# Designing a minibinder against an archaeal Toprim domain

The binder covers a helix on the target, the loop and exposed strand that follow it, and the start of the next helix. This surface, on an archaeal Toprim domain-containing protein, mixes basic side chains with hydrophobic patches.

Target: MQRIDEEEVGQIRRLVDMLNYESSKGAVVLVEGKRDNNALRALGFSGKIMMLNSHRGLGKVVESLEHTSKIILLLDMDSKGKYLTQRLLRMIANRKSVDLFYKRRIMEITRGRIRSIEELMAYRYSIAMSNPLADL

Starting binder, 83 residues: MSELFKKLQEAVKRVEKGLDVIDKFWEYDAEILAVRKVGDKSYWLFLFEDEYYIGFVINGKGRLKAVDPEDEESYEEKILELN

Folding the sequences together gives this model.
């Protein structure tokens, strides 16, 4: 029996709403790969996503971000994701604003039960079934 | 302040380049939450032992300061005034 209560679903929905707001202001969300992208899209994120795995190295990712002033990092919570986060920060932190708050917020909401962004797919049906007019 | 925080603080003081501060955060298991630019300066918002701090470099030396994460405008002003 899977335990996803209504308050947790509401918190994830509000987080996605905030991500859409950040994107409307020009922020770009950076994830590892296609499955992470698919999870965010399934939850209703409609902004720009860049996938690390679709580029031939971090140098190309940084080139693609030349005109972006704010990056939201949503890499995985495993050791590979932490390593990539450190490398990216060393490459871009002197020129760009970088935000890792949403990753931490996801870990808080899910109480550490998920280890990767793609696992947010588990919330897909709960969010689709919710009444969005009740959550203003 | 914990003894581990004092060690982190001393290690950061010896850092000459802001990007090398990231290695110290990693070494001491501090969680970077954001990097912000204020004019020509940058600071790192991070969490260490359940307390919020900013880190920055002034005159080639790293500094750490405890902050209230709900008062973001306040610590940007403080960064601009430290010179």
């Amino acid at each position: 029996m899977q335990r996803i209560d209504e308050e947790e679903v509401g918190q994830i929905r509000r987080l996605v709403d905030m991500l859409n707001y950040e994107s409307s202001k020009g922020a770009v969300v950076l994830v590892e790969g296609k499955r992470d992208n698919n999870a965010l899209r399934a939850l209703g994120f409609s902004g720009k996503i860049m996938m690390l795995n679709s580029h031939r190295g971090l140098g190309k990712v940084v080139e693609s971000l030349e005109h972006t002033s704010k990056i939201i990092l949503l890499l995985d919570m495993d050791s590979k994701g932490k390593y990539l986060t450190q490398r990216l920060l060393r490459m871009i932190a002197n020129r760009k604003s970088v935000d890792l708050f949403y990753k931490r917020r996801i870990m808080e909401i899910t109480r550490g039960r998920i280890r990767s962004i793609e696992e947010l797919m588990a919330y897909r049906y709960s969010i689709a079934m919710s009444n969005p007019l009740a959550d203003l | 302040m914990s003894e581990l925080f004092k060690k982190l603080q001393e290690a950061v003081k010896r850092v000459e380049k802001g990007l090398d501060v990231i290695d110290k955060f990693w070494e001491y298991d501090a969680e970077i939450l954001a990097v912000r630019k204020v004019g020509d300066k940058s600071y790192w918002l991070f969490l260490f032992e359940d307390e919020y701090y900013i880190g920055f470099v002034i005159n080639g030396k790293g500094r750490l300061k405890a902050v209230d994460p709900e008062d973001e405008e306040s610590y940007e002003e403080k960064i601009l005034e430290l010179n």

All structures and binding effects here come from computation, not measurement. Each step mutates the incumbent, meaning the best binder so far.

## Helix 2 and the near end of the target strand

Step 1 is D20L/D23E. Both binder helix 2 aspartates form salt bridges with target R90, and D23 also hydrogen-bonds to target Q86. The predicted effect is to weaken binding. No reliable pose emerges. Leucine removes a charge and glutamate moves one outward, so the pairing with R90 may suffer.

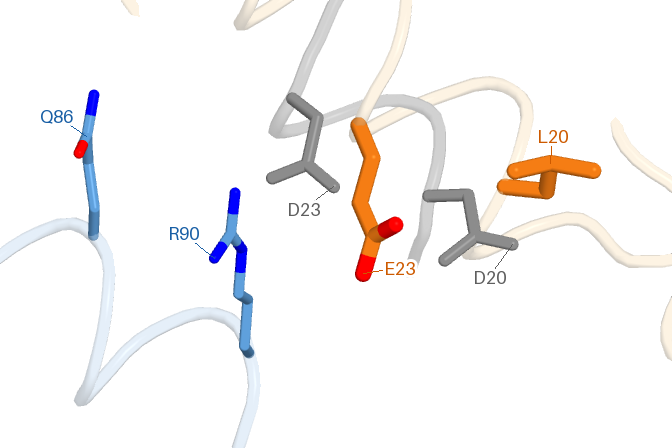
D20L/D23E near target Q86 and R90, with old side chains gray, new ones orange and target residues blue. Each close-up shows one of several predicted models, with close polar atoms joined by dashes; the text follows the consensus of the predictions, so the two can differ.

Step 2, I22G/I32L, changes the helix 2 and strand 1 isoleucines resting against target L89. The modelled complex is likely looser than the incumbent's, and its pose is uncertain. Glycine removes a side chain and leucine reshapes one, so either could spoil the cover over L89.

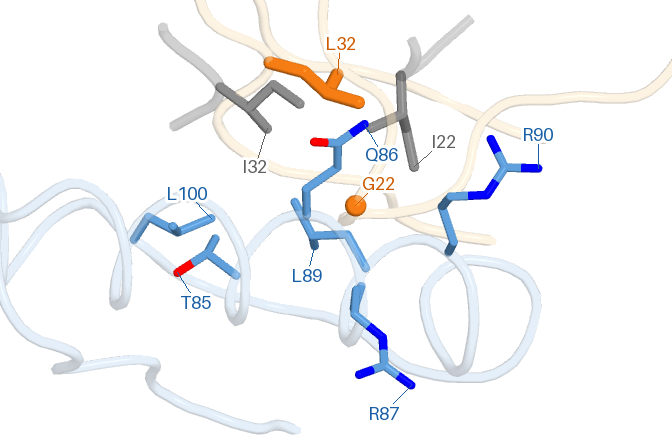
I22G/I32L laid onto the earlier pose, near target Q86, L89, R90 and L100.

Step 3 is K37F/E72P. In strand 1, K37 hydrogen-bonds to the backbone of target N94 and lies against target R95 and K96; E72, in helix 3, has no stable contact. With this pair, the incumbent is predicted to be outperformed, so both mutations carry forward. F37 sits against target A93 and N94, and binder D29 gains a salt bridge to target K82, although binder R36 loses its bonds to target V98 and D99. Removing a positive charge beside a basic loop plausibly helps, but E72P may contribute.

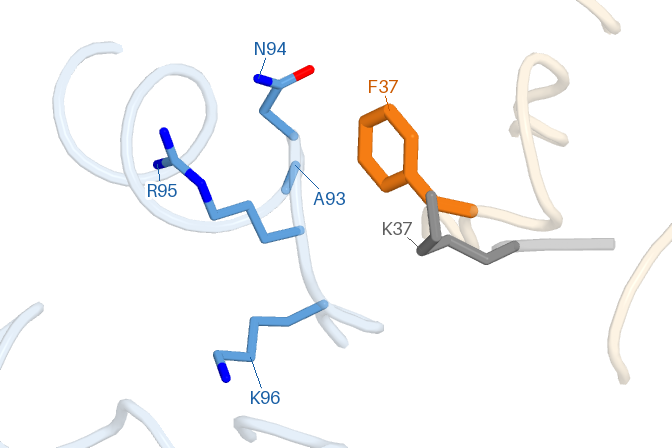
K37F beside target A93, N94, R95 and K96.

Step 4 is L19P/K24A/W26A/W44Y. In helix 2, L19 touches target R90 and W26 covers target K82 and Q86. K24 and strand 2's W44 make no lasting contact. The set seems to help predicted binding and becomes the incumbent. The pose shifts: P19 meets target N94, Y44 reaches target A93, A26 only grazes Q86, and the new K82 salt bridge goes. Binder F37 adds contacts with target R95 and K96 and a backbone hydrogen bond to S97. Shedding bulk may let the binder settle toward the loop, though no single mutation can be credited.

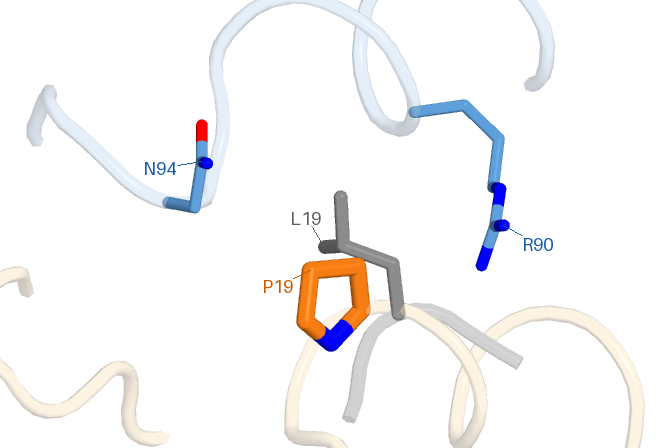
L19P near target R90 and N94.

Step 5 is S2E/I22L/F37K/R63Y. I22 lies against target L89 and R90, F37 runs along target N94 to S97, and S2 and R63 have no steady partners. Predicted binding is worse than the incumbent's. L22 and K37 keep the same partners, while binder I32 loses target L100. The contacts explain little, though restoring a positive charge here may cost something.

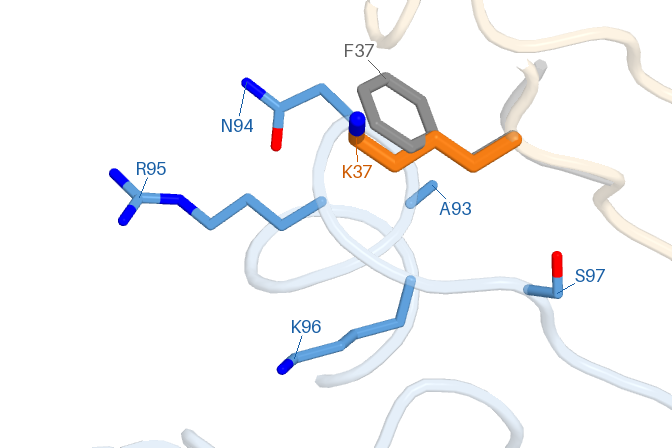
F37K alongside target A93 to S97.

Step 6, I22Y/L47R, replaces the same isoleucine and a strand 2 leucine that just brushes target R104. The models suggest this makes a weaker binder. Y22 adds target Q86 to its contacts, but R47 puts positive charge against R104, and binder V35 loses its packing on target V98. Repulsion is a reasonable suspect.

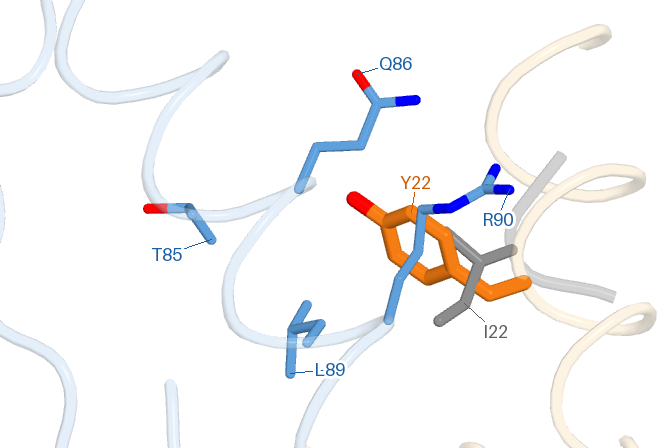
I22Y near target T85, Q86, L89 and R90.

## Along the paired strands

Step 7 is D23A/E31D/V35F/F37W. D23 now only skims target R90. In strand 1, E31 forms a salt bridge with target R104, V35 touches target A93 and pairs backbones with V98, and F37 lines the target loop. The computed effect is to weaken binding sharply. No dependable pose is found. Larger rings may crowd the paired strands, and the shorter acid may struggle to reach R104.

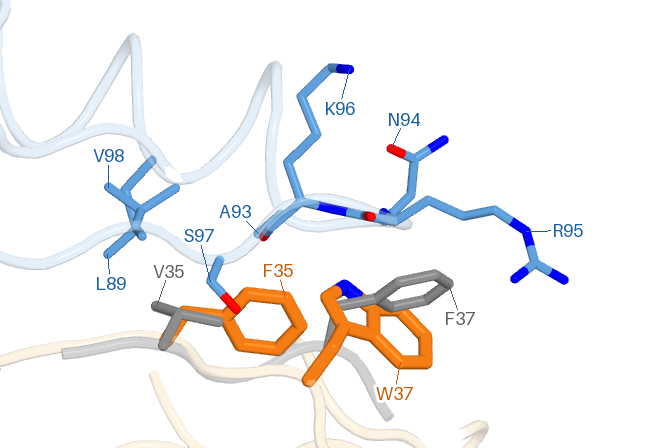
V35F and F37W near target L89 and A93 to V98.

Step 8 is D20A/R36K. D20 has no steady contact in this pose, and strand 1's R36 sits near the like charge of target K70. The predicted complex is about as tight as the incumbent's, so neither mutation is kept. A20 grazes target R90 and K36 grazes target S97. Apparently neither old side chain contributes much in this arrangement.

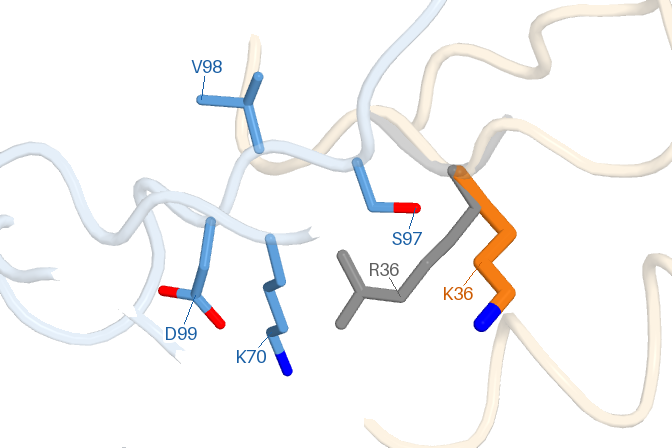
R36K near target K70, S97, V98 and D99.

Step 9 is L33I/V35E. L33 makes backbone hydrogen bonds with target L100 and F101 and leans on R104, while V35 sits against target A93 and V98. The incumbent is expected to remain the better binder by far. The variant has no trustworthy pose. Glutamate would put charge in a hydrophobic spot beside the strand pairing, a likely penalty, though L33I is not tested alone.

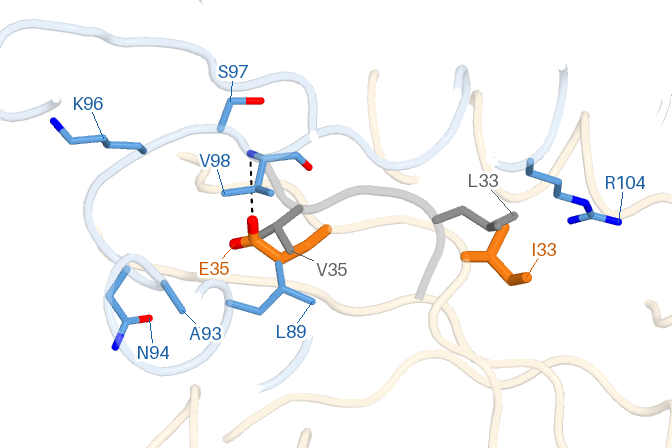
L33I/V35E near target L89, A93, V98 and R104.

Step 10, F37K/E49N, changes the phenylalanine along target N94 to S97 and a loop glutamate with no stable contact. The pair seems to hurt predicted binding. K37 keeps most of those partners but misses target K96. Binder L33 and A34 gain target F101, while I32 again loses target L100. Together with steps 3 and 5, this suggests the basic loop prefers phenylalanine to lysine, although that exchange never occurs alone.

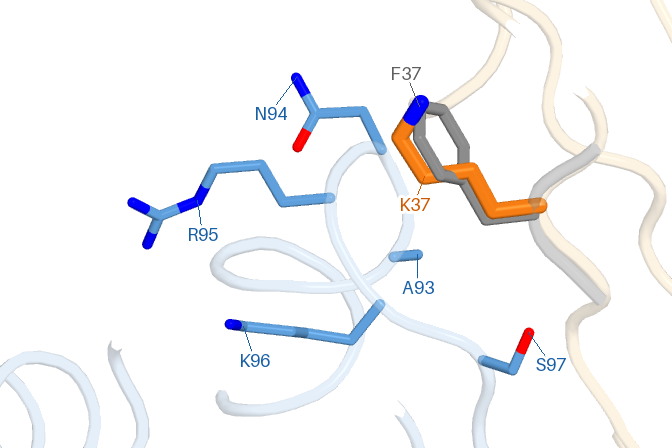
F37K beside target A93 to S97.

## Helix 3 and the surrounding interface

Step 11, E76S/E77K, replaces two helix 3 glutamates that have no steady target contact. Predicted binding is far better than the incumbent's, and both mutations carry forward. In a shifted pose, S76 rests on target F101, while K77 forms a salt bridge with target E22 and hydrogen-bonds to Y102, despite the nearby target K70. Binder I22, D23 and A26 engage target Q86, though I32 and V35 give up some hydrophobic contacts. A small residue against the ring and a complementary charge probably let helix 3 join the interface.

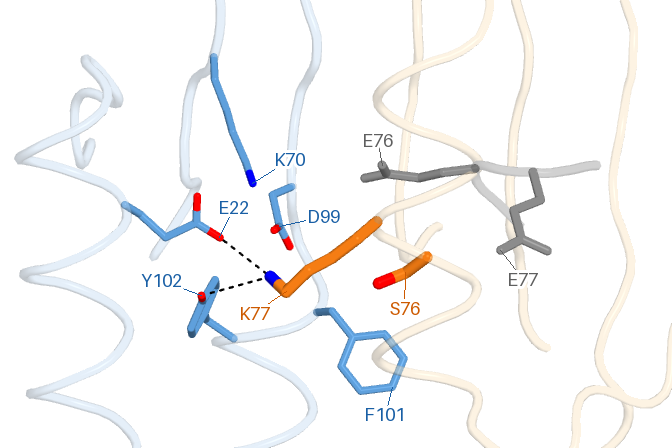
E76S/E77K near target E22, K70, D99, F101 and Y102, with the old binder laid onto the new pose.

Step 12 is P19R/D20N/L47F/L80V. P19 now makes a backbone hydrogen bond to target R90, D20 forms a salt bridge with it, and L47 grazes target R104. In helix 3, L80 lies on target S97 and D99, with a backbone hydrogen bond to S97. The set is predicted to make a much weaker binder. The pose moves, and although F47 reaches R104, R19 and V80 have no stable contact and N20 hardly meets R90. Loosening helices 2 and 3 together could explain the drop.

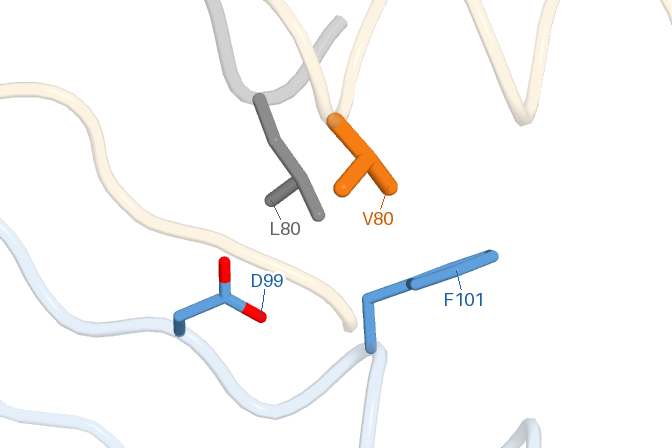
L80V near target D99 and F101, with the old binder laid onto the new pose.

Step 13, I54A/I79V, trims isoleucines in strand 3 and helix 3, neither in steady contact with the target. The computed effect is a large loss of binding. The new residues make no contact either, yet binder D23, V35 and G39 lose their interactions with target Q86, L89 and N94, respectively. The isoleucines may support the internal packing that positions the binding face.

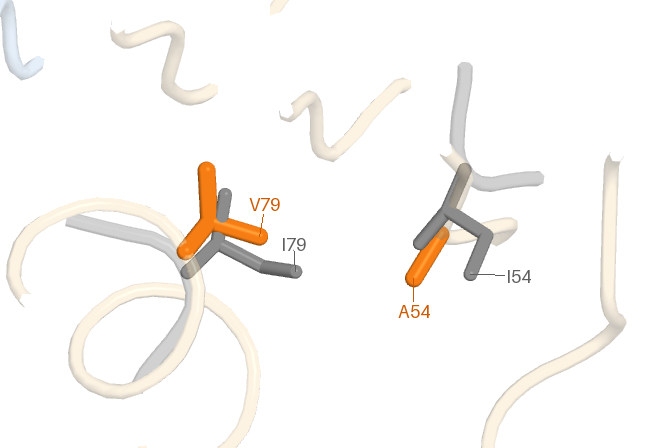
I54A/I79V, with no target residue close enough to draw.

Step 14 is G18A/I32L. G18, in helix 2, has no lasting contact, and I32 touches target L89. The modelled complex is likely much looser than the incumbent's, with no reliable pose. I32L also appears in step 2, so isoleucine's shape may matter, but the added methyl at binder position 18 could disturb the fold too.

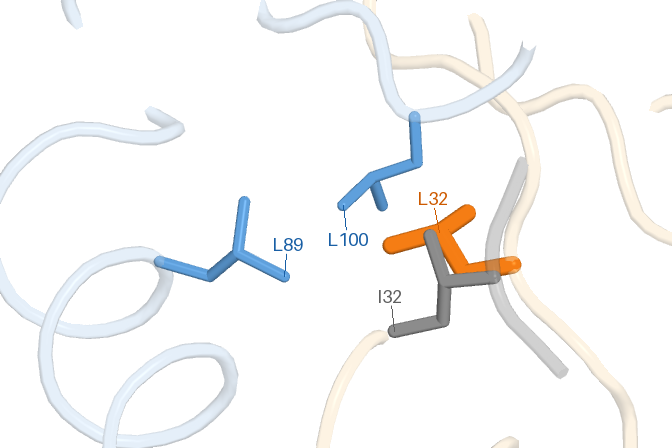
I32L near target L89 and L100.

Step 15 is E31Q/I32M/V38D/S76Y. E31 has its salt bridge to target R104, I32 touches target L89, strand 1's V38 brushes target N94 and R95, and S76 rests on target F101. The incumbent is predicted to stay well ahead. Q31 keeps only a hydrogen bond to R104, M32 still meets L89, and D38 grazes R95. Y76 contacts target D99 and F101, but binder P72 and E73 leave F101, and K77 loses its salt bridge to target E22. The larger ring may wedge helix 3 away.

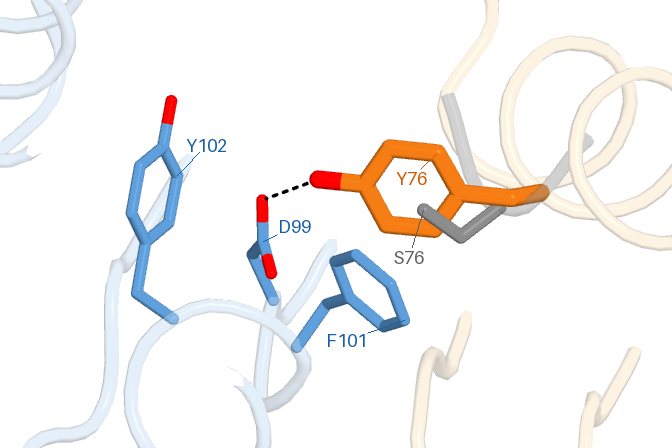
S76Y near target D99, F101 and Y102.

Step 16 is P19F/D20A/L33I/R36K. P19 and D20 hold target R90, L33 pairs with the backbone of target L100 and F101, and R36 now hydrogen-bonds to target S97. This set seems to hurt predicted binding badly. I33 preserves the pairing, but F19 leaves R90, A20 touches it without a salt bridge, and K36 only skims S97. Binder contacts with target Q86 and L89 also thin out. D20A/R36K makes little difference in step 8, but in this pose it removes polar bonds, which may be part of the cost.

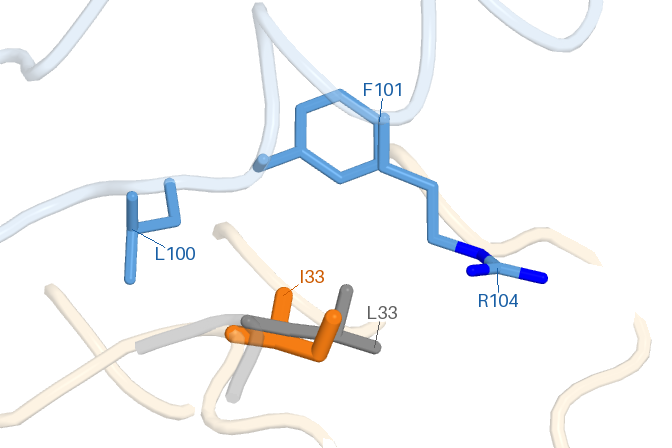
L33I near target L100, F101 and R104.

## What this target wants

The best design comes from step 11 and carries L19P/K24A/W26A/W44Y/K37F/E72P/E76S/E77K. It is predicted to bind far better than the start, with a confidently modelled interface.

Final binder: MSELFKKLQEAVKRVEKGPDVIDAFAEYDAEILAVRFVGDKSYYLFLFEDEYYIGFVINGKGRLKAVDPEDPESYSKKILELN

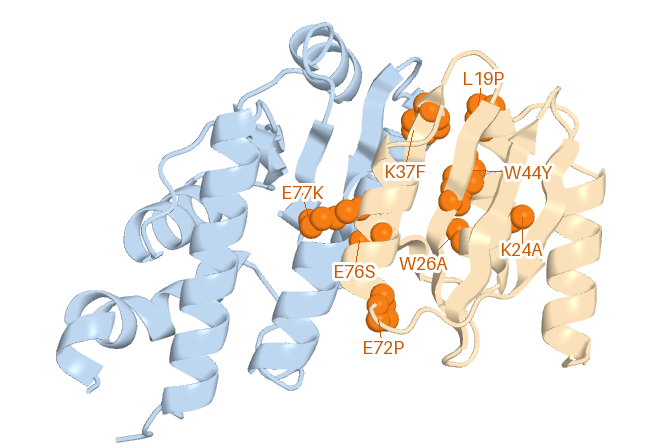
The whole final complex, with the target pale blue, the binder pale orange and side chains that differ from the start as orange spheres.

Because the mutations come in groups, preferences at single positions are inferences. The predictions favor a binder strand that pairs with the target backbone through L33, V35 and F37, with a compact hydrophobic residue at 35 and phenylalanine at 37. Binder I22, I32 and V35 cover target L89. Acids at binder 20 and 23 meet target R90, and E31 meets target R104. On helix 3, the models favor a small residue at 76 against target F101, lysine at 77 for target E22 and Y102, and leucine at 80 over target S97 and D99.

They disfavor positive charge at binder 37 or 47, charge or bulk at 35, a large ring at 76, and trimming I54 and I79 together, even though neither has a steady contact with the target.